# Side-chain swaps in a nanobody against ribosomal protein L29

The binder covers a largely helical surface of 50S ribosomal protein L29 from Hyphomicrobiales, where leucines lie among charged and polar side chains. It is a 125-residue nanobody, numbered sequentially along the chain rather than by an antibody scheme. All structures and binding effects are computed estimates that await experimental confirmation.

Target sequence: MSTSRRQMDRILDKSEMELVDQTRHPALGEIAGKDLAKLIKLLRERRDRARDIAKSQRRNVRGKGTGTAKEGAERGNKEKMSVLSQALQRANKEAARRVNAEA

Starting nanobody: QVQLQESGGGLVQPGGSLRLSCAASGLTDRIDRMGWFRQAPGKEREFVAMIMIISRKTDYADSVKGRFTISRDNGKNTVYLQMDSLKPEDTAVYYCAAIDYYADDYRDPGKVASWGQGTQVTVSS

Folding the sequences together gives this model.
């Protein structure tokens, strides 16, 4: 991706934005191993939450009220899930690189 | 269990310095920030400083900006508060705080996930 900075500001809260920013170089390469593991866990928790909310919103699309408003909310959480998944992929790739470098 | 142990409090003269430490153990995967709050007798517990665990980005109460510095060693669960140019109004019990990522307002003591037992700082002639 990337999703633009302005788009991410609209999709992510400040805490999530800080986590995503840490998955880009050079910051990513400077994170100590324990902190990298914590970053991965935090990103996974937030991605999984966004996924669960989107699934709940999808089940509610057939409810009363406008489908457009409910589809807009589901789309926002799917976008958040996608951004966090890409950040998580970058962090996991860095962790794997470090394990391979030890060999 | 999250356990937070403060140390480094004491009696100091105005203009002096102290360094507080908070050793953390058992931090859950949800804790993404650590901070310091303080409470003077008869007052509400108030925000002093916060540090994000991963980015180490910081925030400070206006009353302590330029005098206090929060820090953390990369990869360690110990947080420090360097307090310089201390004033009598800094006299309080200082509490280490662990804040989870669900907290939307880390300056609100009601949003803190875990507290330490506190360490007394007294600034007096």
């Amino acid at each position: 991706m990337s999703t633009s900075r302005r788009q991410m500001d609209r999709i992510l809260d400040k805490s999530e934005m800080e986590l995503v920013d840490q998955t880009r170089h050079p910051a990513l390469g400077e994170i100590a191993g324990k902190d990298l593991a914590k970053l991965i866990k935090l990103l996974r928790e937030r991605r999984d939450r966004a996924r669960d909310i989107a699934k709940s919103q999808r089940r509610n699309v057939r409810g009363k009220g406008t489908g457009t408003a409910k589809e807009g909310a589901e789309r926002g959480n799917k976008e958040k899930m996608s951004v966090l998944s890409q950040a998580l992929q970058r962090a996991n790739k860095e962790a794997a690189r470090r394990v391979n470098a030890e060999a | 269990q999250v356990q937070l142990q403060e140390s480094g409090g004491g009696l100091v003269q105005p203009g002096g310095s102290l360094r507080l430490s908070c050793a953390a153990s058992g931090l859950t995967d949800r804790i993404d920030r650590m901070g310091w709050f303080r409470q003077a007798p008869g007052k509400e517990r108030e925000f002093v400083a916060m540090i994000m665990i991963i980015s180490r980005k910081t925030d400070y109460a206006d009353s302590v900006k330029g005098r206090f510095t929060i820090s953390r060693d990369n990869g360690k669960n110990t947080v420090y508060l360097q307090m310089d140019s201390l004033k009598p109004e800094d006299t309080a019990v200082y509490y280490c705080a662990a804040i989870d990522y669900y907290a939307d307002d880390y300056r609100d003591p009601g949003k803190v996930a875990s507290w330490g037992q506190g360490t007394q700082v007294t600034v007096s002639s």

Each variant is built on, and compared with, the best design so far, called the template. Swaps always refer to binder residues.

## 1. D32R/Y102W

D32 in CDR1 hydrogen-bonds to target S15 and rests against L42; Y102 in CDR3 hydrogen-bonds to target R49. The swaps leave predicted binding about the same, and the template stands. R32 forms a salt bridge with target E18, but binder K57 loses its own, while W102 shifts to target E45 and R46. Gains and losses may cancel.

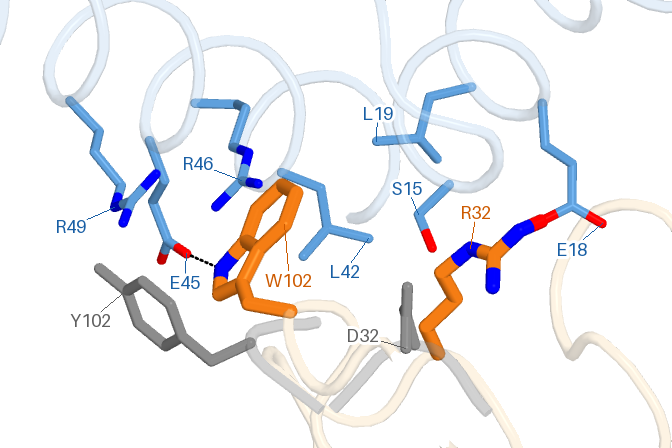
D32R/Y102W near target S15, E18, E45 and R46, with old side chains gray, new ones orange and target residues blue. Only one of the repeated predictions is pictured each time, with dashes for its possible hydrogen bonds; the text follows the consensus of the predictions, so the two can differ.

## 2. R30F/Y102R

R30 in CDR1 grazes target L42 and E45, while Y102 lies against target R49. Predicted affinity rises, and this variant becomes the template. F30 packs against target E45, and binder D29 gains a backbone hydrogen bond to target K38. R102 brings like charge near target R49, so the added CDR1 contacts are the likelier cause.

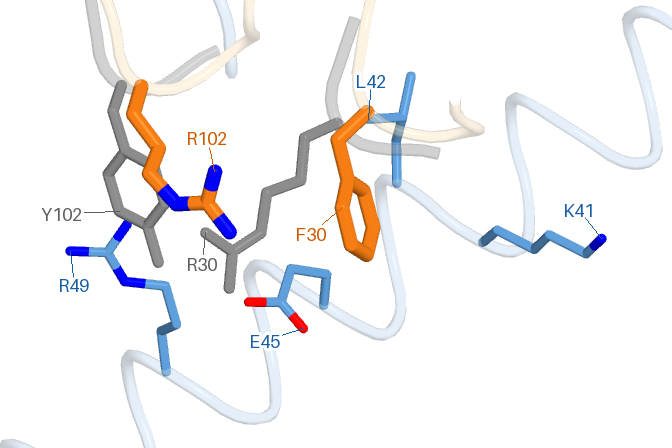
R30F/Y102R beside target L42, E45 and R49.

## 3. D29N/I54L

D29 in CDR1 forms a salt bridge with target K41; I54 in CDR2 sits against target Q22, K38 and L39. The modelled grip is far worse. Neutral N29 still touches K41 but cannot pair charges, and both L54 and binder S55 lose target Q22. Either the missing charge or the altered branching could be responsible.

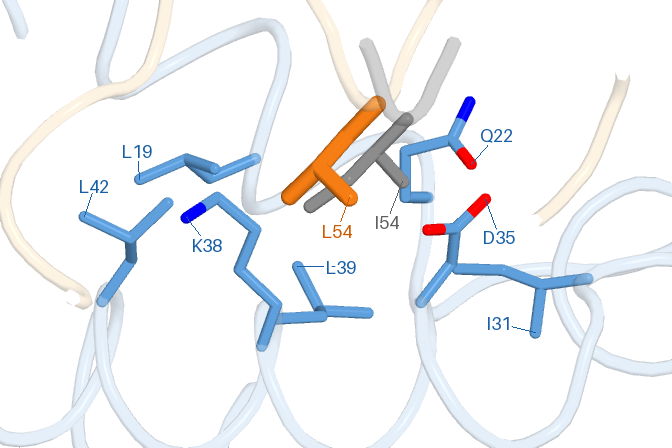
I54L among target Q22, D35, K38 and L39.

## 4. D32N/I53F

D32 hydrogen-bonds to target S15, and I53 in CDR2 leans on target K38. The variant is a stronger predicted binder and becomes the template. Neither new side chain makes much contact. However, binder R56 now pairs with target E30, F30 reaches target L42, and Y101 gains a backbone hydrogen bond to target S15, suggesting a favorable resettling of the loops.

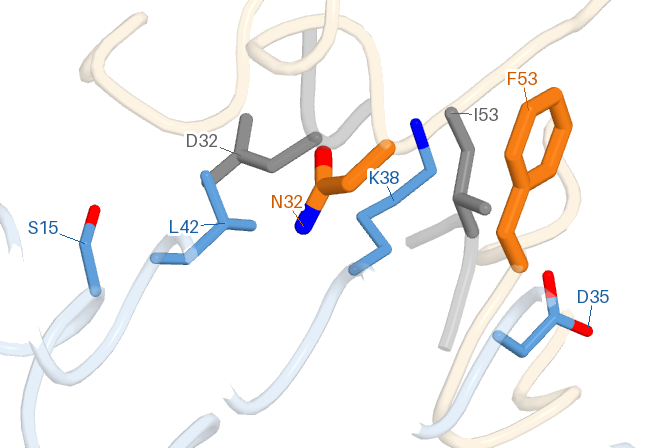
D32N/I53F near target S15, D35 and K38.

## 5. I54L/Y101V

I54 contacts target Q22, I31, K38 and L39. Y101 in CDR3 spans target S15, L19, L42 and R46 and hydrogen-bonds to E45. The prediction is far worse, with no reliable docking. Valine probably cannot fill the ring's space, though I54L has now featured in both this loss and variant 3.

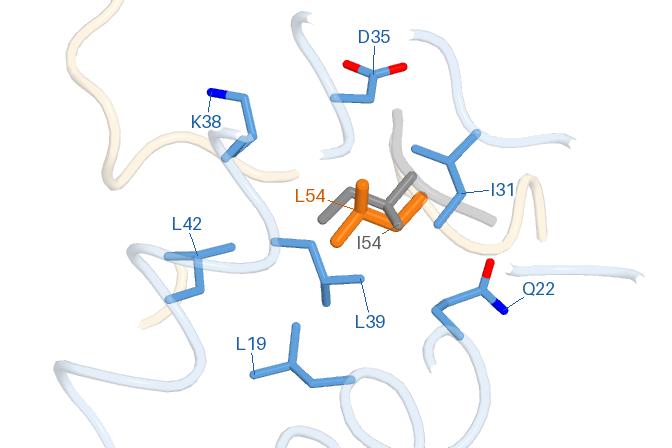
I54L with target Q22, I31, K38 and L39.

## 6. D29E/F53E

D29 pairs with target K41, while F53 only brushes target D35 and K38. The computed effect is strongly unfavorable, leaving the binder's placement uncertain. E29 keeps the charge but may overreach, and E53 may be repelled by target D35.

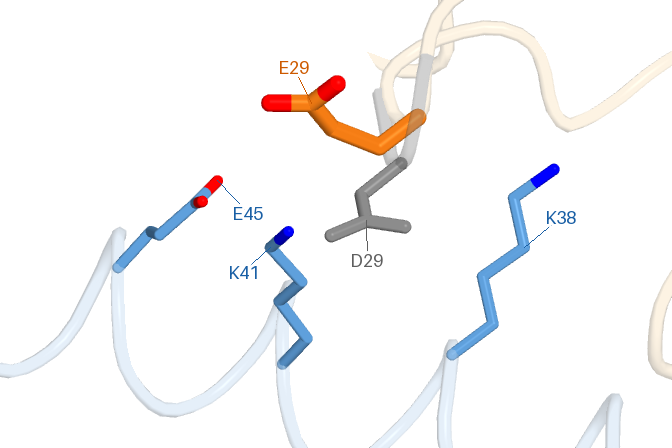
D29E beside target K38 and K41.

## 7. N32Y/F53R

N32 and F53 both make marginal contact with target K38. The swaps severely impair predicted binding, and no dependable complex emerges. Tyrosine may crowd the interface, or arginine may sit poorly beside the positive K38.

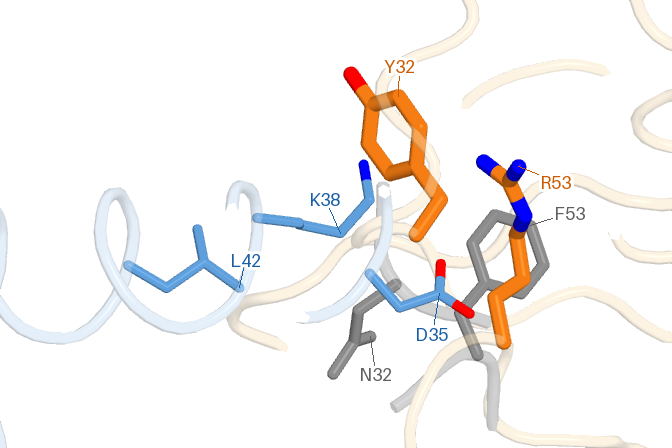
N32Y/F53R near target D35, K38 and L42.

## 8. F30M/N32W

F30 rests on target L42 and E45, and N32 skims target K38. Much of the predicted affinity is lost, along with any well-defined binding mode. Flexible methionine may pack less well than a flat ring, and tryptophan may be too bulky at 32.

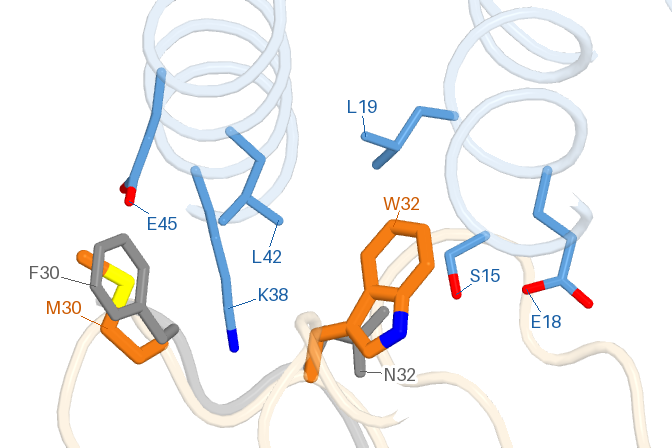
F30M/N32W near target K38, L42 and E45.

## 9. M52Y/F53H/S55H/R102E

In CDR2, M52 grazes target E18, F53 grazes target D35 and K38, and S55 lies against target Q22. R102 lightly touches target S15 and R46. The binder is predicted to hold far less well and cannot be placed with confidence. These mostly light contacts do not explain the loss.

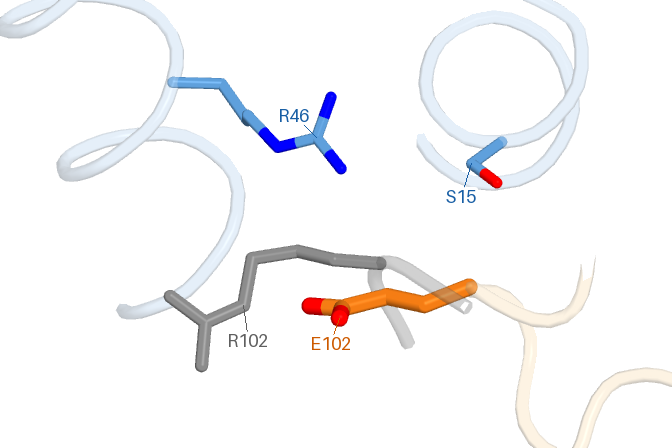
R102E beside target S15 and R46.

## 10. M52E/A103V/D104M/A113D

M52 makes slight contact with target E18, while A103, D104 and A113 in CDR3 have no stable target contact. The variant binds more strongly in the model and becomes the template. M104 now packs against target K14 and S15, and binder R33 in CDR1 forms a salt bridge with target E18. These gains plausibly outweigh the like charge that E52 brings near E18, though no swap is isolated. V103 and D113 still make no lasting contact.

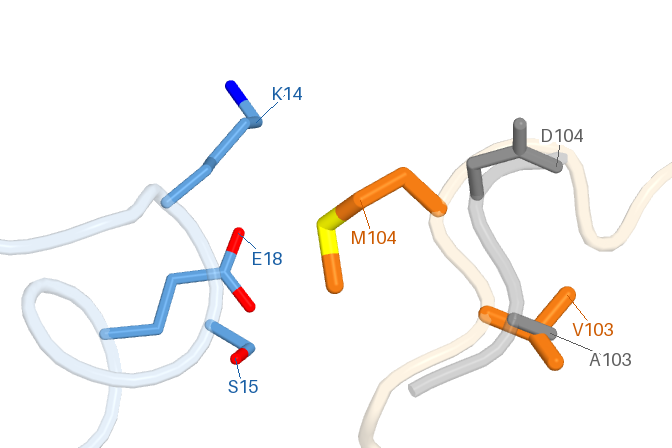
A103V/D104M near target K14, S15 and E18.

## 11. I31F/R102N

Binder I31 in CDR1 hydrogen-bonds through its backbone to target K38, and R102 brushes target S15 and R46. The predicted result is worse. F31 keeps the backbone bond and N102 adds a hydrogen bond to target R46, but binder Y101 loses its packing on target S15. That loosening may cost more than the new bond provides.

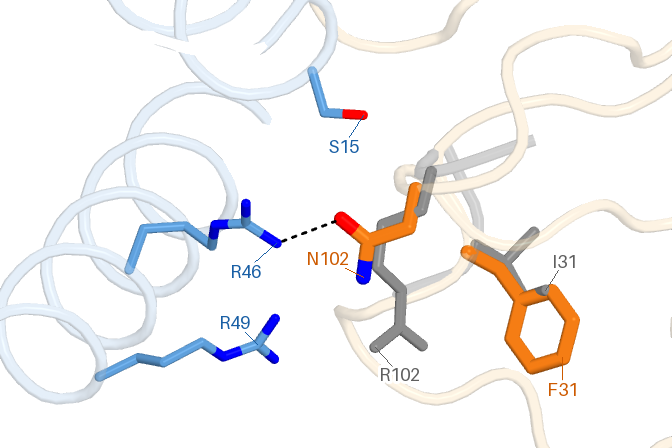
I31F/R102N with target S15, R46 and R49.

## 12. I31R/S55G

Binder I31 makes its backbone bond to target K38, and S55 now scarcely meets target Q22. The modelled effect is highly unfavorable, with no trustworthy orientation. Arginine adds positive charge near the target's lysines, and glycine may slacken CDR2.

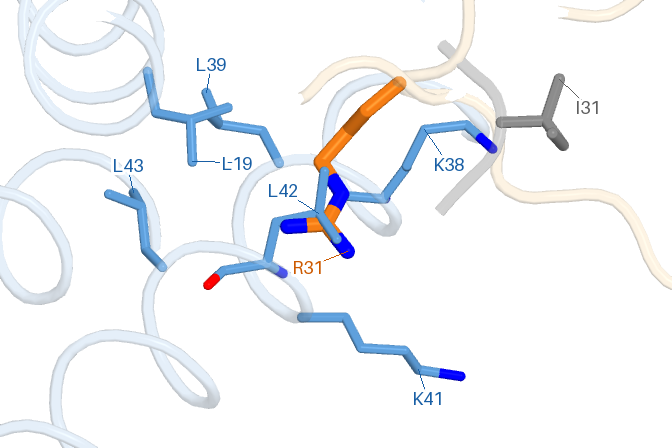
I31R among target L19, K38, K41 and L42.

## 13. I31W/S55L/Y101L/M104E

Binder I31 bonds to target K38 and S55 skims target Q22. Y101 covers target S15, L19 and L42, and M104 covers target K14 and S15. The swaps sharply weaken predicted binding and leave the docking unresolved. Replacing both CDR3 packing residues is a plausible cause, as is the bulk of W31.

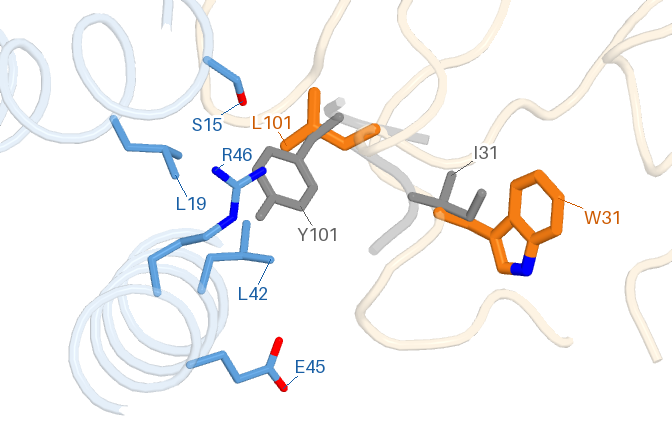
I31W/Y101L near target S15, L19 and L42.

## 14. N32D/R102Y

N32 grazes target K38, and R102 grazes target S15 and R46; both swaps restore starting residues. Computed affinity falls steeply, and no convincing complex forms. The contacts offer little explanation, but residues tolerated at the start may no longer suit the altered loops.

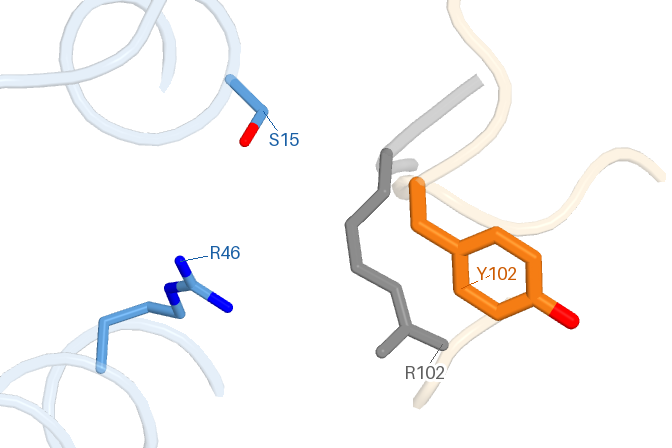
R102Y beside target S15 and R46.

## 15. E52R/R56G

E52 sits near the like-charged target E18, and R56 in CDR2 pairs with target E30. The predicted grip is much poorer, with no settled placement. Although R52 could complement E18, it may compete with binder R33, and glycine removes the side chain that bridges to E30.

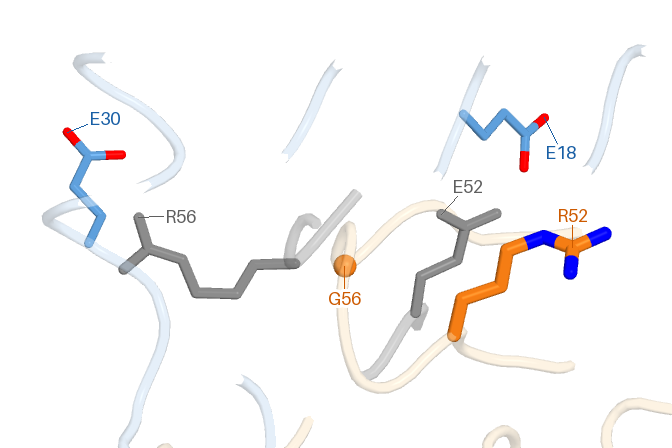
E52R/R56G with target E18 and E30.

## 16. D29S/R56T

D29 and R56 form salt bridges with target K41 and E30, respectively. The variant is a far weaker predicted binder, and its position is uncertain. Short, neutral hydroxyl side chains can sustain neither charge pair, which probably accounts for the drop.

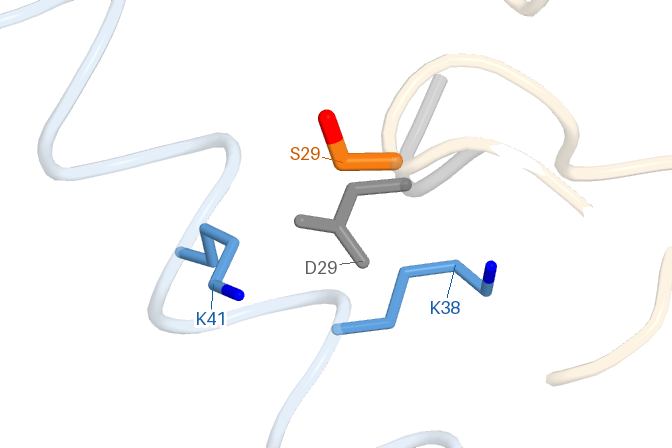
D29S near target K38 and K41.

## 17. R33Y/F53I/V103T/M104E

R33 pairs with target E18, and M104 rests on target K14 and S15. F53 brushes target D35 and K38, while V103 has no persistent contact. The computed outcome is much worse, without a reliable docking. Tyrosine forfeits the salt bridge, and E104 may be repelled by target E18.

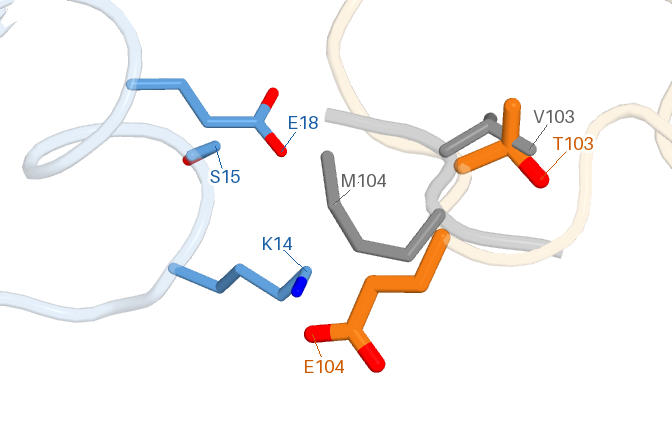
V103T/M104E near target K14, S15 and E18.

## 18. R56G/M104K

R56 bridges to target E30, and M104 lies against target K14 and S15. The predicted effect is very unfavorable, and the complex is poorly defined. Glycine again removes the charge pair, while lysine may repel target K14.

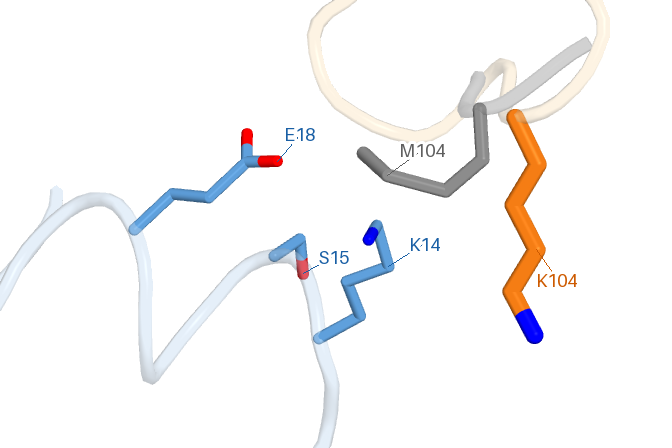
M104K beside target K14, S15 and E18.

## 19. R56T/Y101W

R56 pairs with target E30, and Y101 sits over target S15, L19 and L42. The swaps greatly reduce modelled binding, leaving no dependable placement. Tryptophan may be too large for this patch, but the loss of R56 alone could suffice.

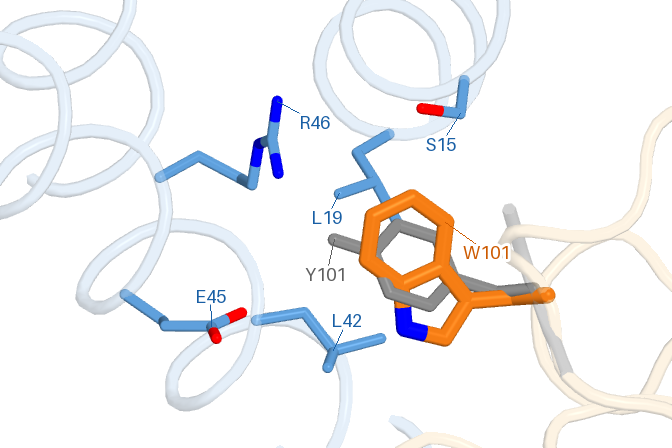
Y101W among target S15, L19 and L42.

## The final design

Variant 10 is the best overall, carrying R30F/D32N/M52E/I53F/Y102R/A103V/D104M/A113D. It is predicted to bind far better than the starting nanobody, with a confidently modelled interface.

Final sequence: QVQLQESGGGLVQPGGSLRLSCAASGLTDFINRMGWFRQAPGKEREFVAMIEFISRKTDYADSVKGRFTISRDNGKNTVYLQMDSLKPEDTAVYYCAAIDYRVMDYRDPGKVDSWGQGTQVTVSS

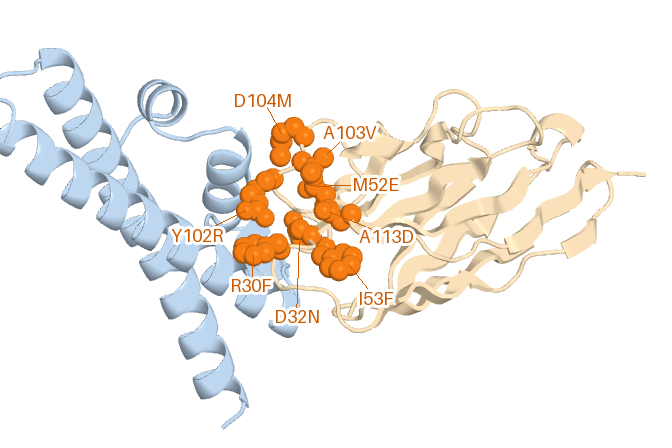
The whole final complex, with the target pale blue, the binder pale orange and side chains that differ from the start as orange spheres.

## What this target wants from a binder

The predictions favor nonpolar packing supported by complementary charges. Binder Y101 and F30 lay aromatic rings on target L42, with Y101 also covering L19 and S15. Branched I54 fits against target Q22, K38 and L39, and uncharged M104 against target K14 and S15. Binder I31 contributes a backbone hydrogen bond to target K38.

The favored charges are aspartate at binder 29, facing target K41, and arginines at binder 33, 56 and framework position 72, facing target E18, E30 and D35. Position 72 is never varied.

The predictions discourage replacing D29 or R56, leucine at 54, resizing Y101, charge at 104, larger side chains at 31, and aromatic rings at 32. Every variant combines swaps, so these preferences are inferences, firmest where different combinations agree.